# Side-chain chemistry of a nanobody designed against a tail fiber assembly protein

This site on a tail fiber assembly protein from Enterobacteriaceae presents a mixed chemical problem. Aromatic and aliphatic side chains lie among charged groups and exposed backbone, largely on loops and short helical stretches. A binder has to cover the nonpolar patches while leaving the polar groups a partner or access to water.

Target sequence: MVNIKNFTPGNPKTPEQLELANKHRVLFLFSEDGQEWYEAQKQFAADTIKFSYDSDGVIRSISRDVSALWPVNMSVAEVADTTANREWISAAAGGLMVRTL

Starting nanobody (VHH): QVQLVESGGGLVQAGGSLRLSCAASGFTYGIPYMYWYRQAPGKEREWVAAISPYGGNPRYADSVKGRFTISRDNAKNTVYLQMNSLKPEDTAVYYCNVREPSLTGYQEQYWGQGTQVTVSA

Here is the predicted structure of the unmutated complex.
């Protein structure tokens, strides 16, 4: 299961990113190991629950659609989409939902 | 003022095609993901398709895979939905949707007013 740590805003690193940032004002996030958020999304499975969590481990957003997350100063992980996992994640998130599970 | 304006809907026979457009304006930051949703009478709004800012990562609901194609033109801030092999069950109001990101992690969600697609048997 994917777990990518500590996305923060960062400057474009590729020509395509530079064009998007300069011509279209697209914002980019990068993980602590240098992965760009939109490209990193390809690693997540389609049928999992994705969630963002802060440096204290608190879940801040939950979605089956990873593209719905915008993890500024957050890590992103996934778990299998089971009833048990839906229940504990929803309870842990305290009602902060990006997308209905 | 943020605006999303859908167009291209209409009446078409089953098996036909339509191309929807959504023109976006008034955003502070570039729109990273652009989405299409639809809502049939008496049903909840459902997701149809999404496209990333790179344009190379389109995603589709299972019910439309192989028939619909999402694309975008970043120079025009416009997203398109090419709808082929249309079926009566595709009859709905089609909405475009965006989420504008921020440096704080907040995302503001915007919806267009929708465009009607009617597919006759």
């Amino acid at each position: 299961m994917v777990n990518i740590k500590n996305f923060t805003p960062g400057n474009p690193k590729t020509p395509e990113q530079l064009e998007l940032a300069n011509k279209h004002r697209v914002l980019f996030l990068f993980s602590e190991d240098g992965q760009e958020w939109y490209e990193a999304q390809k690693q997540f499975a389609a049928d999992t629950i994705k969630f963002s969590y802060d440096s204290d481990g608190v879940i801040r957003s939950i979605s089956r659609d990873v593209s719905a997350l915008w993890p500024v100063n957050m890590s992103v992980a996934e778990v299998a989409d089971t009833t048990a996992n839906r229940e504990w994640i929803s309870a842990a998130a305290g009602g902060l939902m990006v997308r209905t599970l | 003022q943020v605006q999303l304006v859908e167009s291209g809907g209409g009446l078409v026979q089953a098996g036909g095609s339509l191309r929807l457009s959504c023109a976006a304006s008034g955003f502070t930051y570039g729109i990273p993901y652009m989405y299409w949703y639809r809502q049939a009478p008496g049903k909840e709004r459902e997701w149809v398709a999404a496209i990333s800012p790179y344009g190379g990562n389109p995603r589709y609901a299972d019910s439309v895979k192989g028939r619909f194609t999402i694309s975008r033109d970043n120079a025009k801030n416009t997203v398109y939905l090419q709808m082929n092999s249309l079926k009566p069950e595709d009859t709905a109001v089609y909405y475009c949707n965006v989420r504008e990101p921020s440096l704080t992690g907040y995302q503001e969600q915007y919806w267009g007013q929708g465009t009607q697609v009617t597919v006759s048997a």

Numbering is sequential along each chain and follows no antibody scheme. All structures are predicted, and every effect described rests on a computed assessment of the interface, not on measurement. Each round changes the binder and compares it with the reference, the best design up to that point.

## 1. Pro53→Phe

Pro53→Phe, in CDR2, scores above the starting design. Proline rests against target Val26 and Tyr38, whereas phenylalanine reaches target Leu20 and His24. The larger ring may cover that helical surface well enough to offset a cost next door, where binder Tyr54 loses its contacts with target Glu16 and Glu36. This variant becomes the reference.

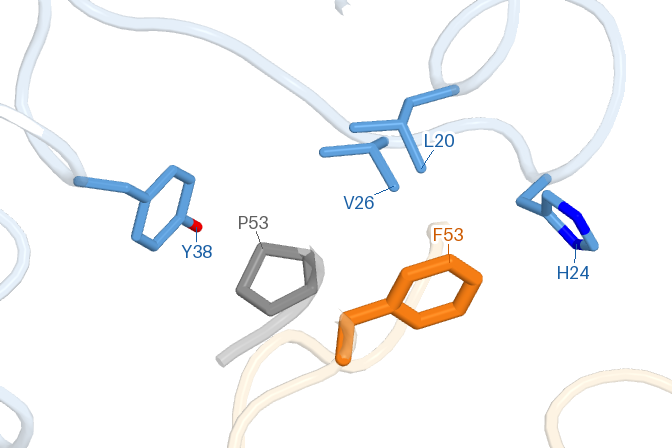
Pro53→Phe near target Leu20, His24, Val26 and Tyr38, with the old side chain gray, the new one orange and target residues blue. Throughout, dashed lines are the polar contacts of just the one model drawn; a bond that most other predictions lack is treated as absent in the text.

## 2. Phe27→Leu/Gly30→Asp/Tyr33→Gln/Arg59→Asp

This combination comes out far behind in the prediction, and the pose shifts. Leu27 keeps the binder's backbone hydrogen bond to target Arg25, and Asp30 adds a salt bridge there. However, Gln33 gives up target Tyr38 and Gln41, and Asp59 loses the salt bridge to target Asp65. Those losses may outweigh the new ion pair, although no change is isolated.

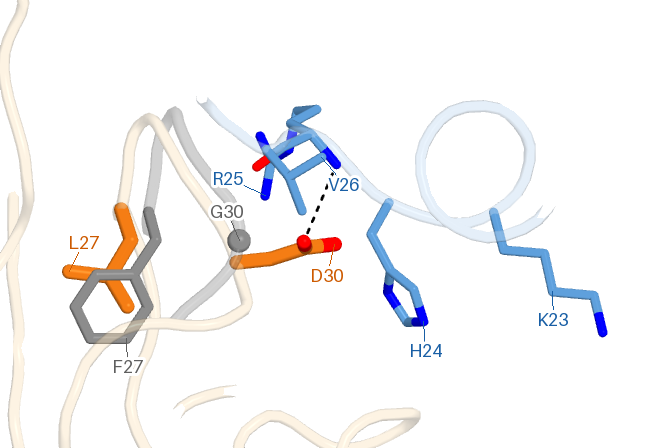
Gly30→Asp and Phe27→Leu beside target Lys23, His24, Arg25 and Val26.

## 3. Thr28→Trp

Thr28→Trp is predicted to be very harmful. This CDR1 position keeps its backbone hydrogen bond to target Arg25, and the indole gains no contact. Binder Arg99 leaves target Ala68, but the contacts do not explain so large a penalty.

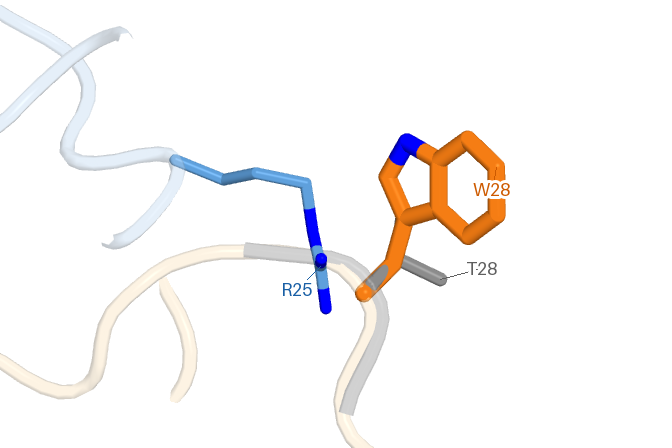
Thr28→Trp next to target Arg25.

## 4. Phe53→Val/Pro101→Met/Thr104→Val/Gly105→Phe

The variant scores far below the reference and yields no reliable binding geometry. It removes the ring that meets target Leu20 and His24, replaces the CDR3 proline lying against target Trp70, and alters two positions that only graze the target. Any of these could contribute.

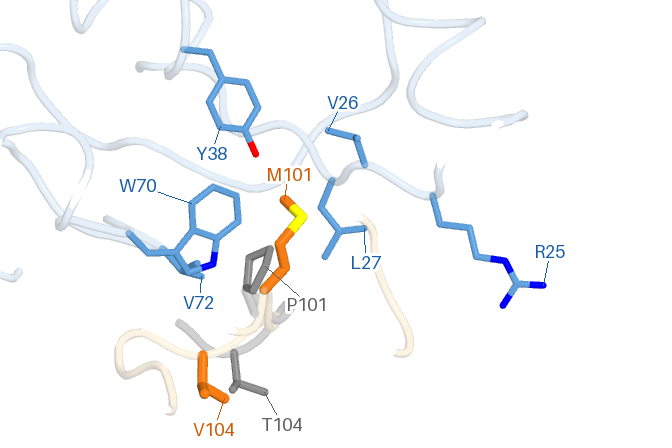
Pro101→Met and Thr104→Val, with target Leu27, Tyr38, Trp70 and Val72 among the residues drawn.

## 5. Tyr29→Asp

In the prediction, Tyr29→Asp falls far behind, and the binder cannot be placed with confidence. The CDR1 tyrosine lies against target Leu27. A short carboxylate is probably a poor substitute, offering little nonpolar surface and being costly to strip of water.

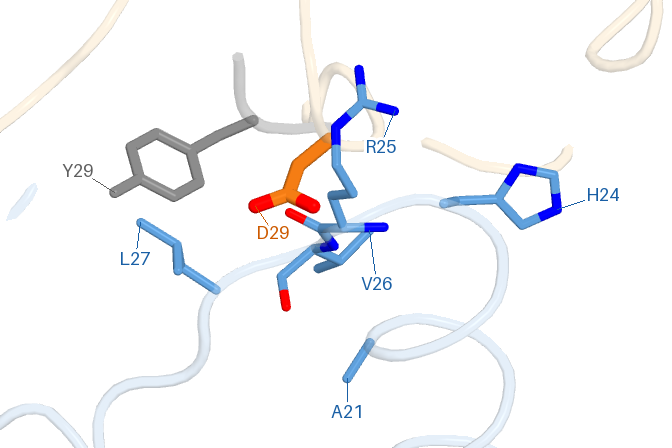
Tyr29→Asp laid onto the earlier design's pose, near target His24, Arg25, Val26 and Leu27.

## 6. Ser102→Gly

Ser102→Gly scores below the reference. The backbone hydrogen bond to target Trp70 survives and binder Tyr54 regains target Glu16, but neighboring Leu103 loses target Pro9. Glycine's extra flexibility may leave the tip of CDR3 less well positioned.

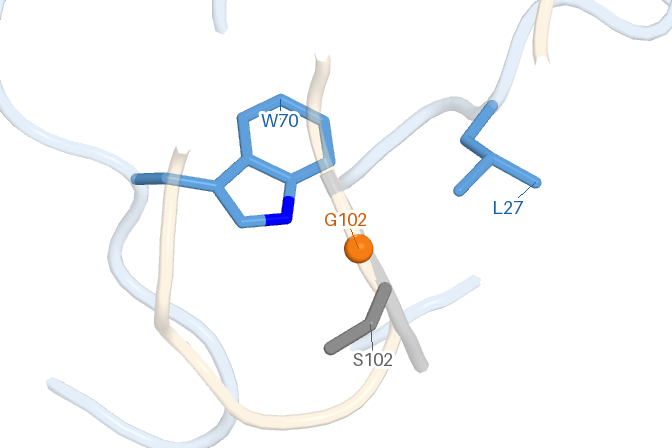
Ser102→Gly beside target Leu27 and Trp70.

## 7. Gly30→Leu/Tyr33→Thr/Phe53→Ser/Gln107→Trp

These changes together are predicted to be severely harmful, leaving the arrangement of the complex uncertain. In the reference, Gly30 bonds to the backbone of target His24 and Arg25, Tyr33 and Phe53 supply aromatic packing, and Gln107 bonds to the backbone of target Ala68. With all three loops altered, the cause cannot be assigned.

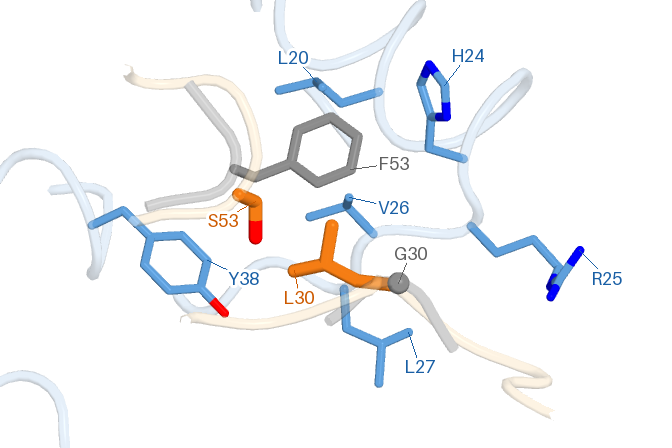
Gly30→Leu and Phe53→Ser laid onto the earlier design's pose, near target Leu20, His24, Arg25 and Tyr38.

## 8. Pro101→Tyr

Pro101→Tyr comes out far behind, with no dependable pose in the prediction. Proline both sits against target Trp70 and restricts the CDR3 backbone. Tyrosine is bulkier and lacks that restraint, so it may disturb the fit, the loop shape or both.

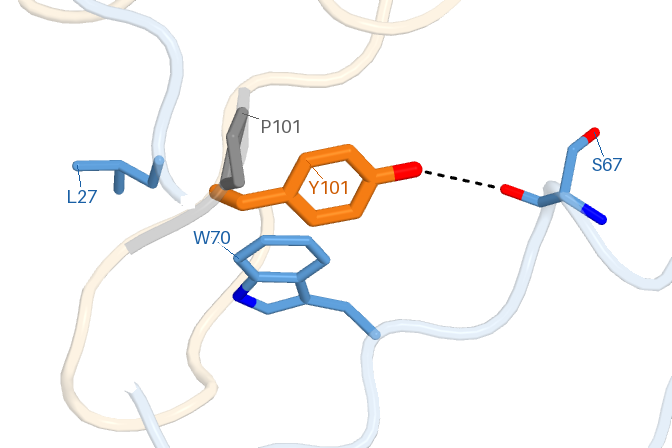
Pro101→Tyr with target Leu27, Ser67 and Trp70.

## 9. Gly30→Ser/Tyr33→Gln/Thr104→Ser/Glu108→Asp

The set scores far below the reference. Ser30 touches target His24 and Val26 and keeps the backbone bond to target Arg25, but loses the one to His24. Gln33 still meets target Tyr38 and Ser67, without the hydrogen bond to target Gln41. Binder positions 104 and 108 remain peripheral, so the CDR1 changes are the likelier cause.

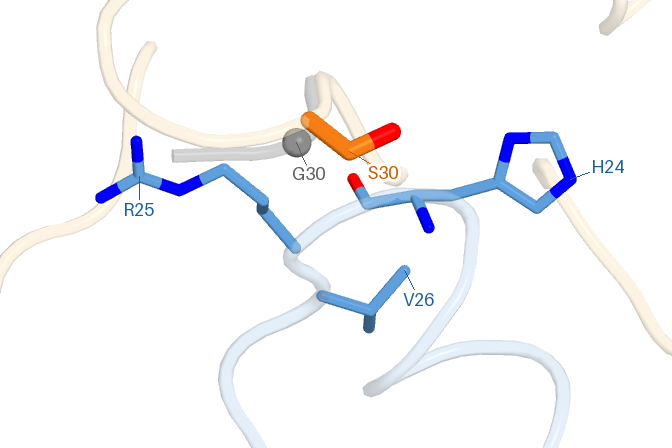
Gly30→Ser against target His24, Arg25 and Val26.

## 10. Arg99→Ile

Arg99→Ile is predicted to be harmful. The CDR3 arginine leans on target Ala68, while isoleucine only brushes the target's own Arg99. The long arginine side chain may span a gap that a shorter, branched one cannot.

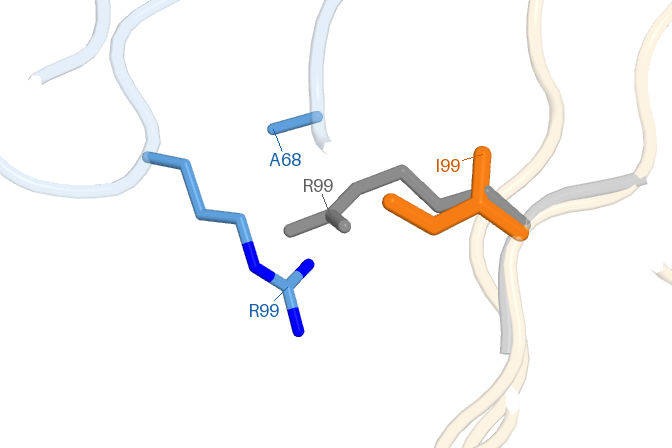
Binder Arg99→Ile with target Ala68 and target Arg99.

## 11. Tyr33→Phe

Tyr33→Phe is predicted to be harmless, scoring about level with the reference, which is retained. Phenylalanine lies against target Tyr38, Gln41 and Ser67 but cannot hydrogen bond to Gln41. This suggests that the ring matters more than its hydroxyl.

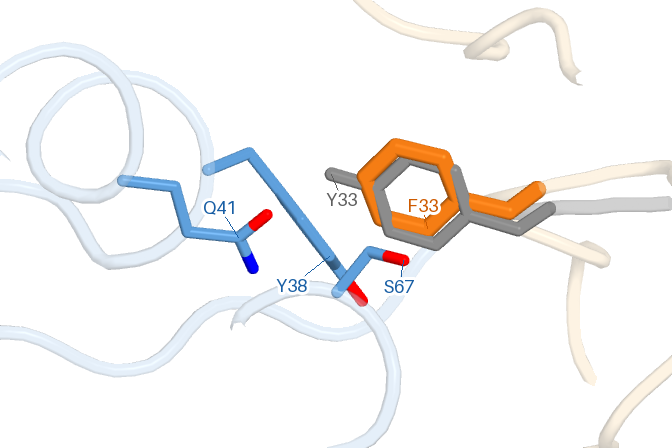
Tyr33→Phe among target Tyr38, Gln41 and Ser67.

## 12. Ile31→Val/Tyr33→Asn/Ser102→Gly/Glu108→Leu

The prediction puts this variant far behind. Asn33 scarcely reaches target Tyr38, Gly102 loses the backbone bond to target Trp70, and binder Leu103 leaves target Pro9. Binder Arg99 trades target Ala68 for a salt bridge with target Asp65, while binder positions 31 and 108 make no lasting contact. Losing the ring at 33 plausibly adds to the cost of Gly102 seen in round 6.

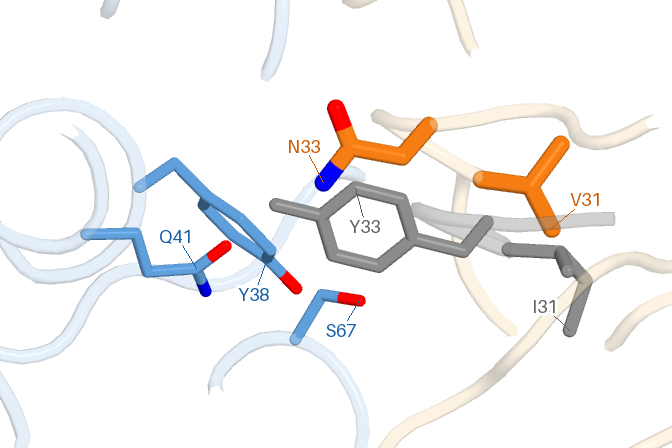
Tyr33→Asn and Ile31→Val, with target Tyr38, Gln41 and Ser67.

## 13. Gly105→Leu

Gly105→Leu scores far below the reference. Glycine only skims target Trp70 and Val72, whereas leucine contacts target Met74 and Met97. Binder Thr104 also gains a backbone bond to target Trp70, but binder Leu103 loses target Pro9. The gains make the result hard to explain, though CDR3 may need glycine here to turn comfortably.

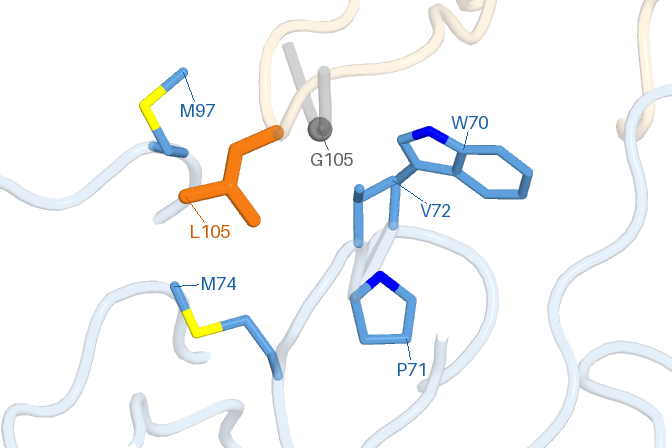
Gly105→Leu near target Trp70, Val72, Met74 and Met97.

## 14. Tyr29→Leu

Tyr29→Leu is predicted to be strongly harmful. Leucine still meets target Leu27, so the contacts reveal no obvious defect. Together with round 5, this suggests that nonpolar character is insufficient and that tyrosine's size or flat shape matters.

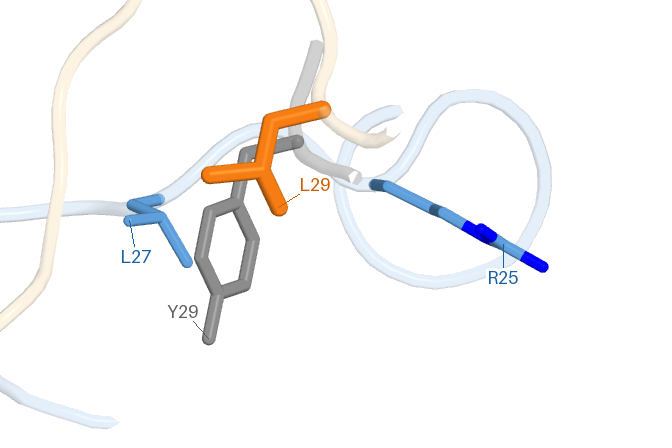
Tyr29→Leu beside target Arg25 and Leu27.

## 15. Arg59→Val

With Arg59→Val, the design comes out far behind in the prediction. The CDR2 arginine forms a salt bridge with target Asp65 and a hydrogen bond to target Ser67, while valine holds no contact. Gains elsewhere, including a bond from binder Tyr54 to target Glu36, do not compensate. Like the aspartate of round 2, valine lacks the reach and positive charge that this spot appears to require.

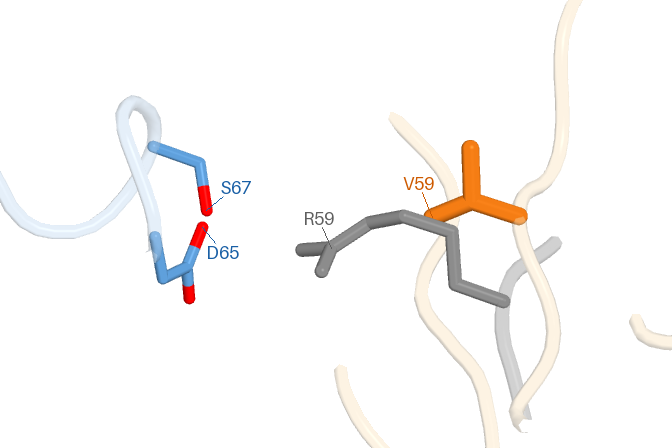
Arg59→Val opposite target Asp65 and Ser67.

## 16. Pro32→Ile/Gly55→Lys/Thr104→Ser/Tyr106→Asp

This combination scores above the reference and replaces it. Ile32 keeps target Tyr38 and adds target Val26. Lys55, where glycine had no lasting contact, lies along target Tyr38 and forms a salt bridge with target Glu39, despite the like charge of target Lys42 nearby. Ser104 and Asp106 stay marginal, and binder Phe53 loses target Leu20. The added packing and ion pair are plausible sources of the gain, but neither is tested alone.

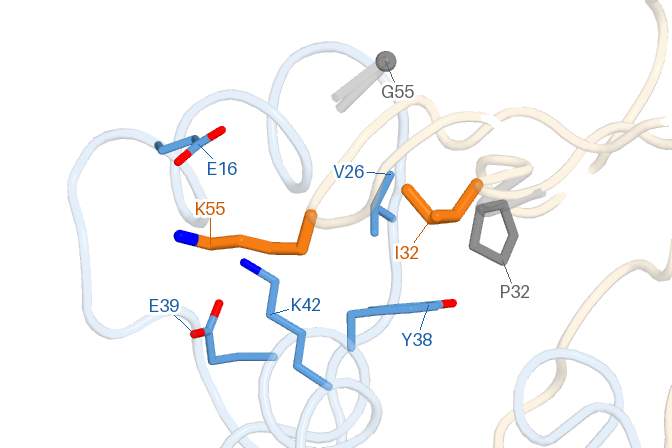
Gly55→Lys and Pro32→Ile near target Val26, Tyr38, Glu39 and Lys42, with the old binder laid onto the new pose.

## 17. Thr28→Glu/Tyr33→Glu/Leu103→Tyr/Gln109→Asp

The variant scores far below the new reference. Tyr103 extends its contacts to target Leu29, Trp70 and the backbone of Phe28. However, Glu28 loses the backbone bond to target Arg25, Glu33 loses target Tyr38 and Gln41, and Asp109 has no steady partner. The CDR1 losses may dominate, leaving the value of Tyr103 unresolved.

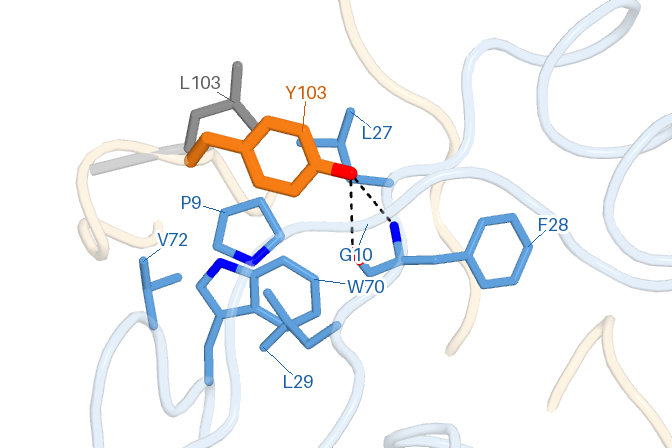
Leu103→Tyr with target Pro9, Leu27, Phe28, Leu29 and Trp70.

## 18. Asn97→Thr

Asn97→Thr is predicted to be helpful and is carried forward. Neither side chain at this position, at the base of CDR3, has a stable contact with the target, so the interface offers no direct explanation. Threonine favors extended backbone and might support the loop from beneath.

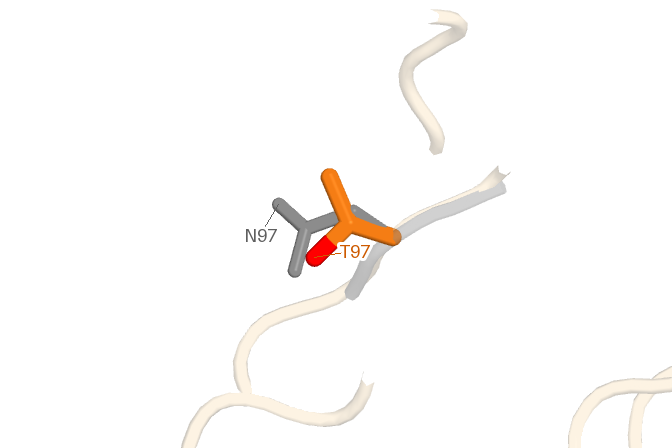
Asn97→Thr, with no target residue close enough to be drawn.

## 19. Tyr29→Trp/Gly30→Trp/Gly56→Trp/Pro101→Met

These changes come out far behind in the prediction, which finds no convincing pose. They put indoles at the tyrosine facing target Leu27, the glycine bonded to the target backbone and a glycine close to target Lys42, and they remove the proline against target Trp70. Crowding and altered loop shapes are both plausible, but cannot be separated.

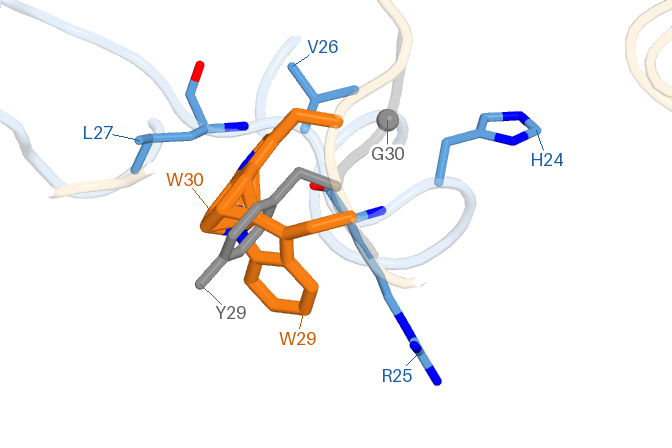
Gly30→Trp and Tyr29→Trp with target His24, Arg25, Val26 and Leu27.

## What the predictions favor at this site

The best design is that of round 18, carrying Pro32→Ile/Pro53→Phe/Gly55→Lys/Asn97→Thr/Thr104→Ser/Tyr106→Asp. It scores far above the start, and its interface is predicted with confidence.

Final sequence: QVQLVESGGGLVQAGGSLRLSCAASGFTYGIIYMYWYRQAPGKEREWVAAISFYKGNPRYADSVKGRFTISRDNAKNTVYLQMNSLKPEDTAVYYCTVREPSLSGDQEQYWGQGTQVTVSA

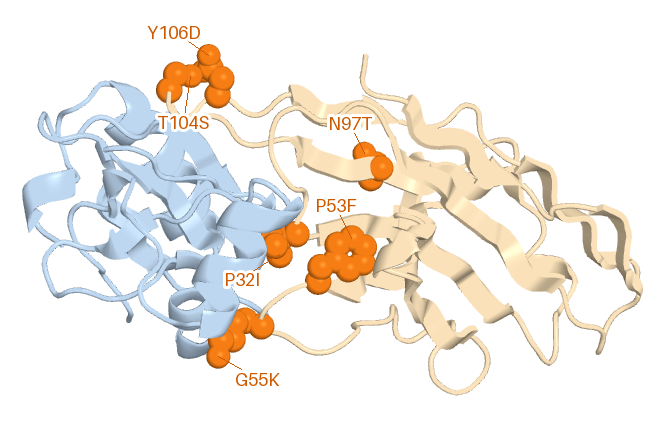
The final complex, with the target pale blue, the binder pale orange and side chains that differ from the start as orange spheres.

In CDR1, the predictions favor backbone hydrogen bonding to target His24 and Arg25, with Thr28 and Gly30 retained, although Gly30 is replaced only in combinations. They favor Tyr29 against target Leu27, and tyrosine or phenylalanine at 33 against target Tyr38, Gln41 and Ser67. Ile32 supplies nonpolar cover for target Val26 and Tyr38.

In CDR2, they favor long, positive side chains facing target acids: Arg59 at Asp65 and, less certainly, Lys55 at Glu39. Phenylalanine is preferred to proline at 53, though in the final model it is binder Tyr54 that covers target Leu20.

In CDR3, the favored arrangement places Pro101, the Ser102 backbone and Gln107 against target Trp70, Leu103 against target Pro9 and Leu27, and Arg99 against target Ala68, with Thr97 away from the interface.

The predictions argue against added bulk at binder positions 28, 101 and 105, glycine at 102, and shorter replacements for Tyr29, Arg59 or Arg99. Every variant with a nonaromatic residue at 33 also fares poorly, always alongside other changes. Extra contacts alone are no guide, since several variants gain them and still score far lower.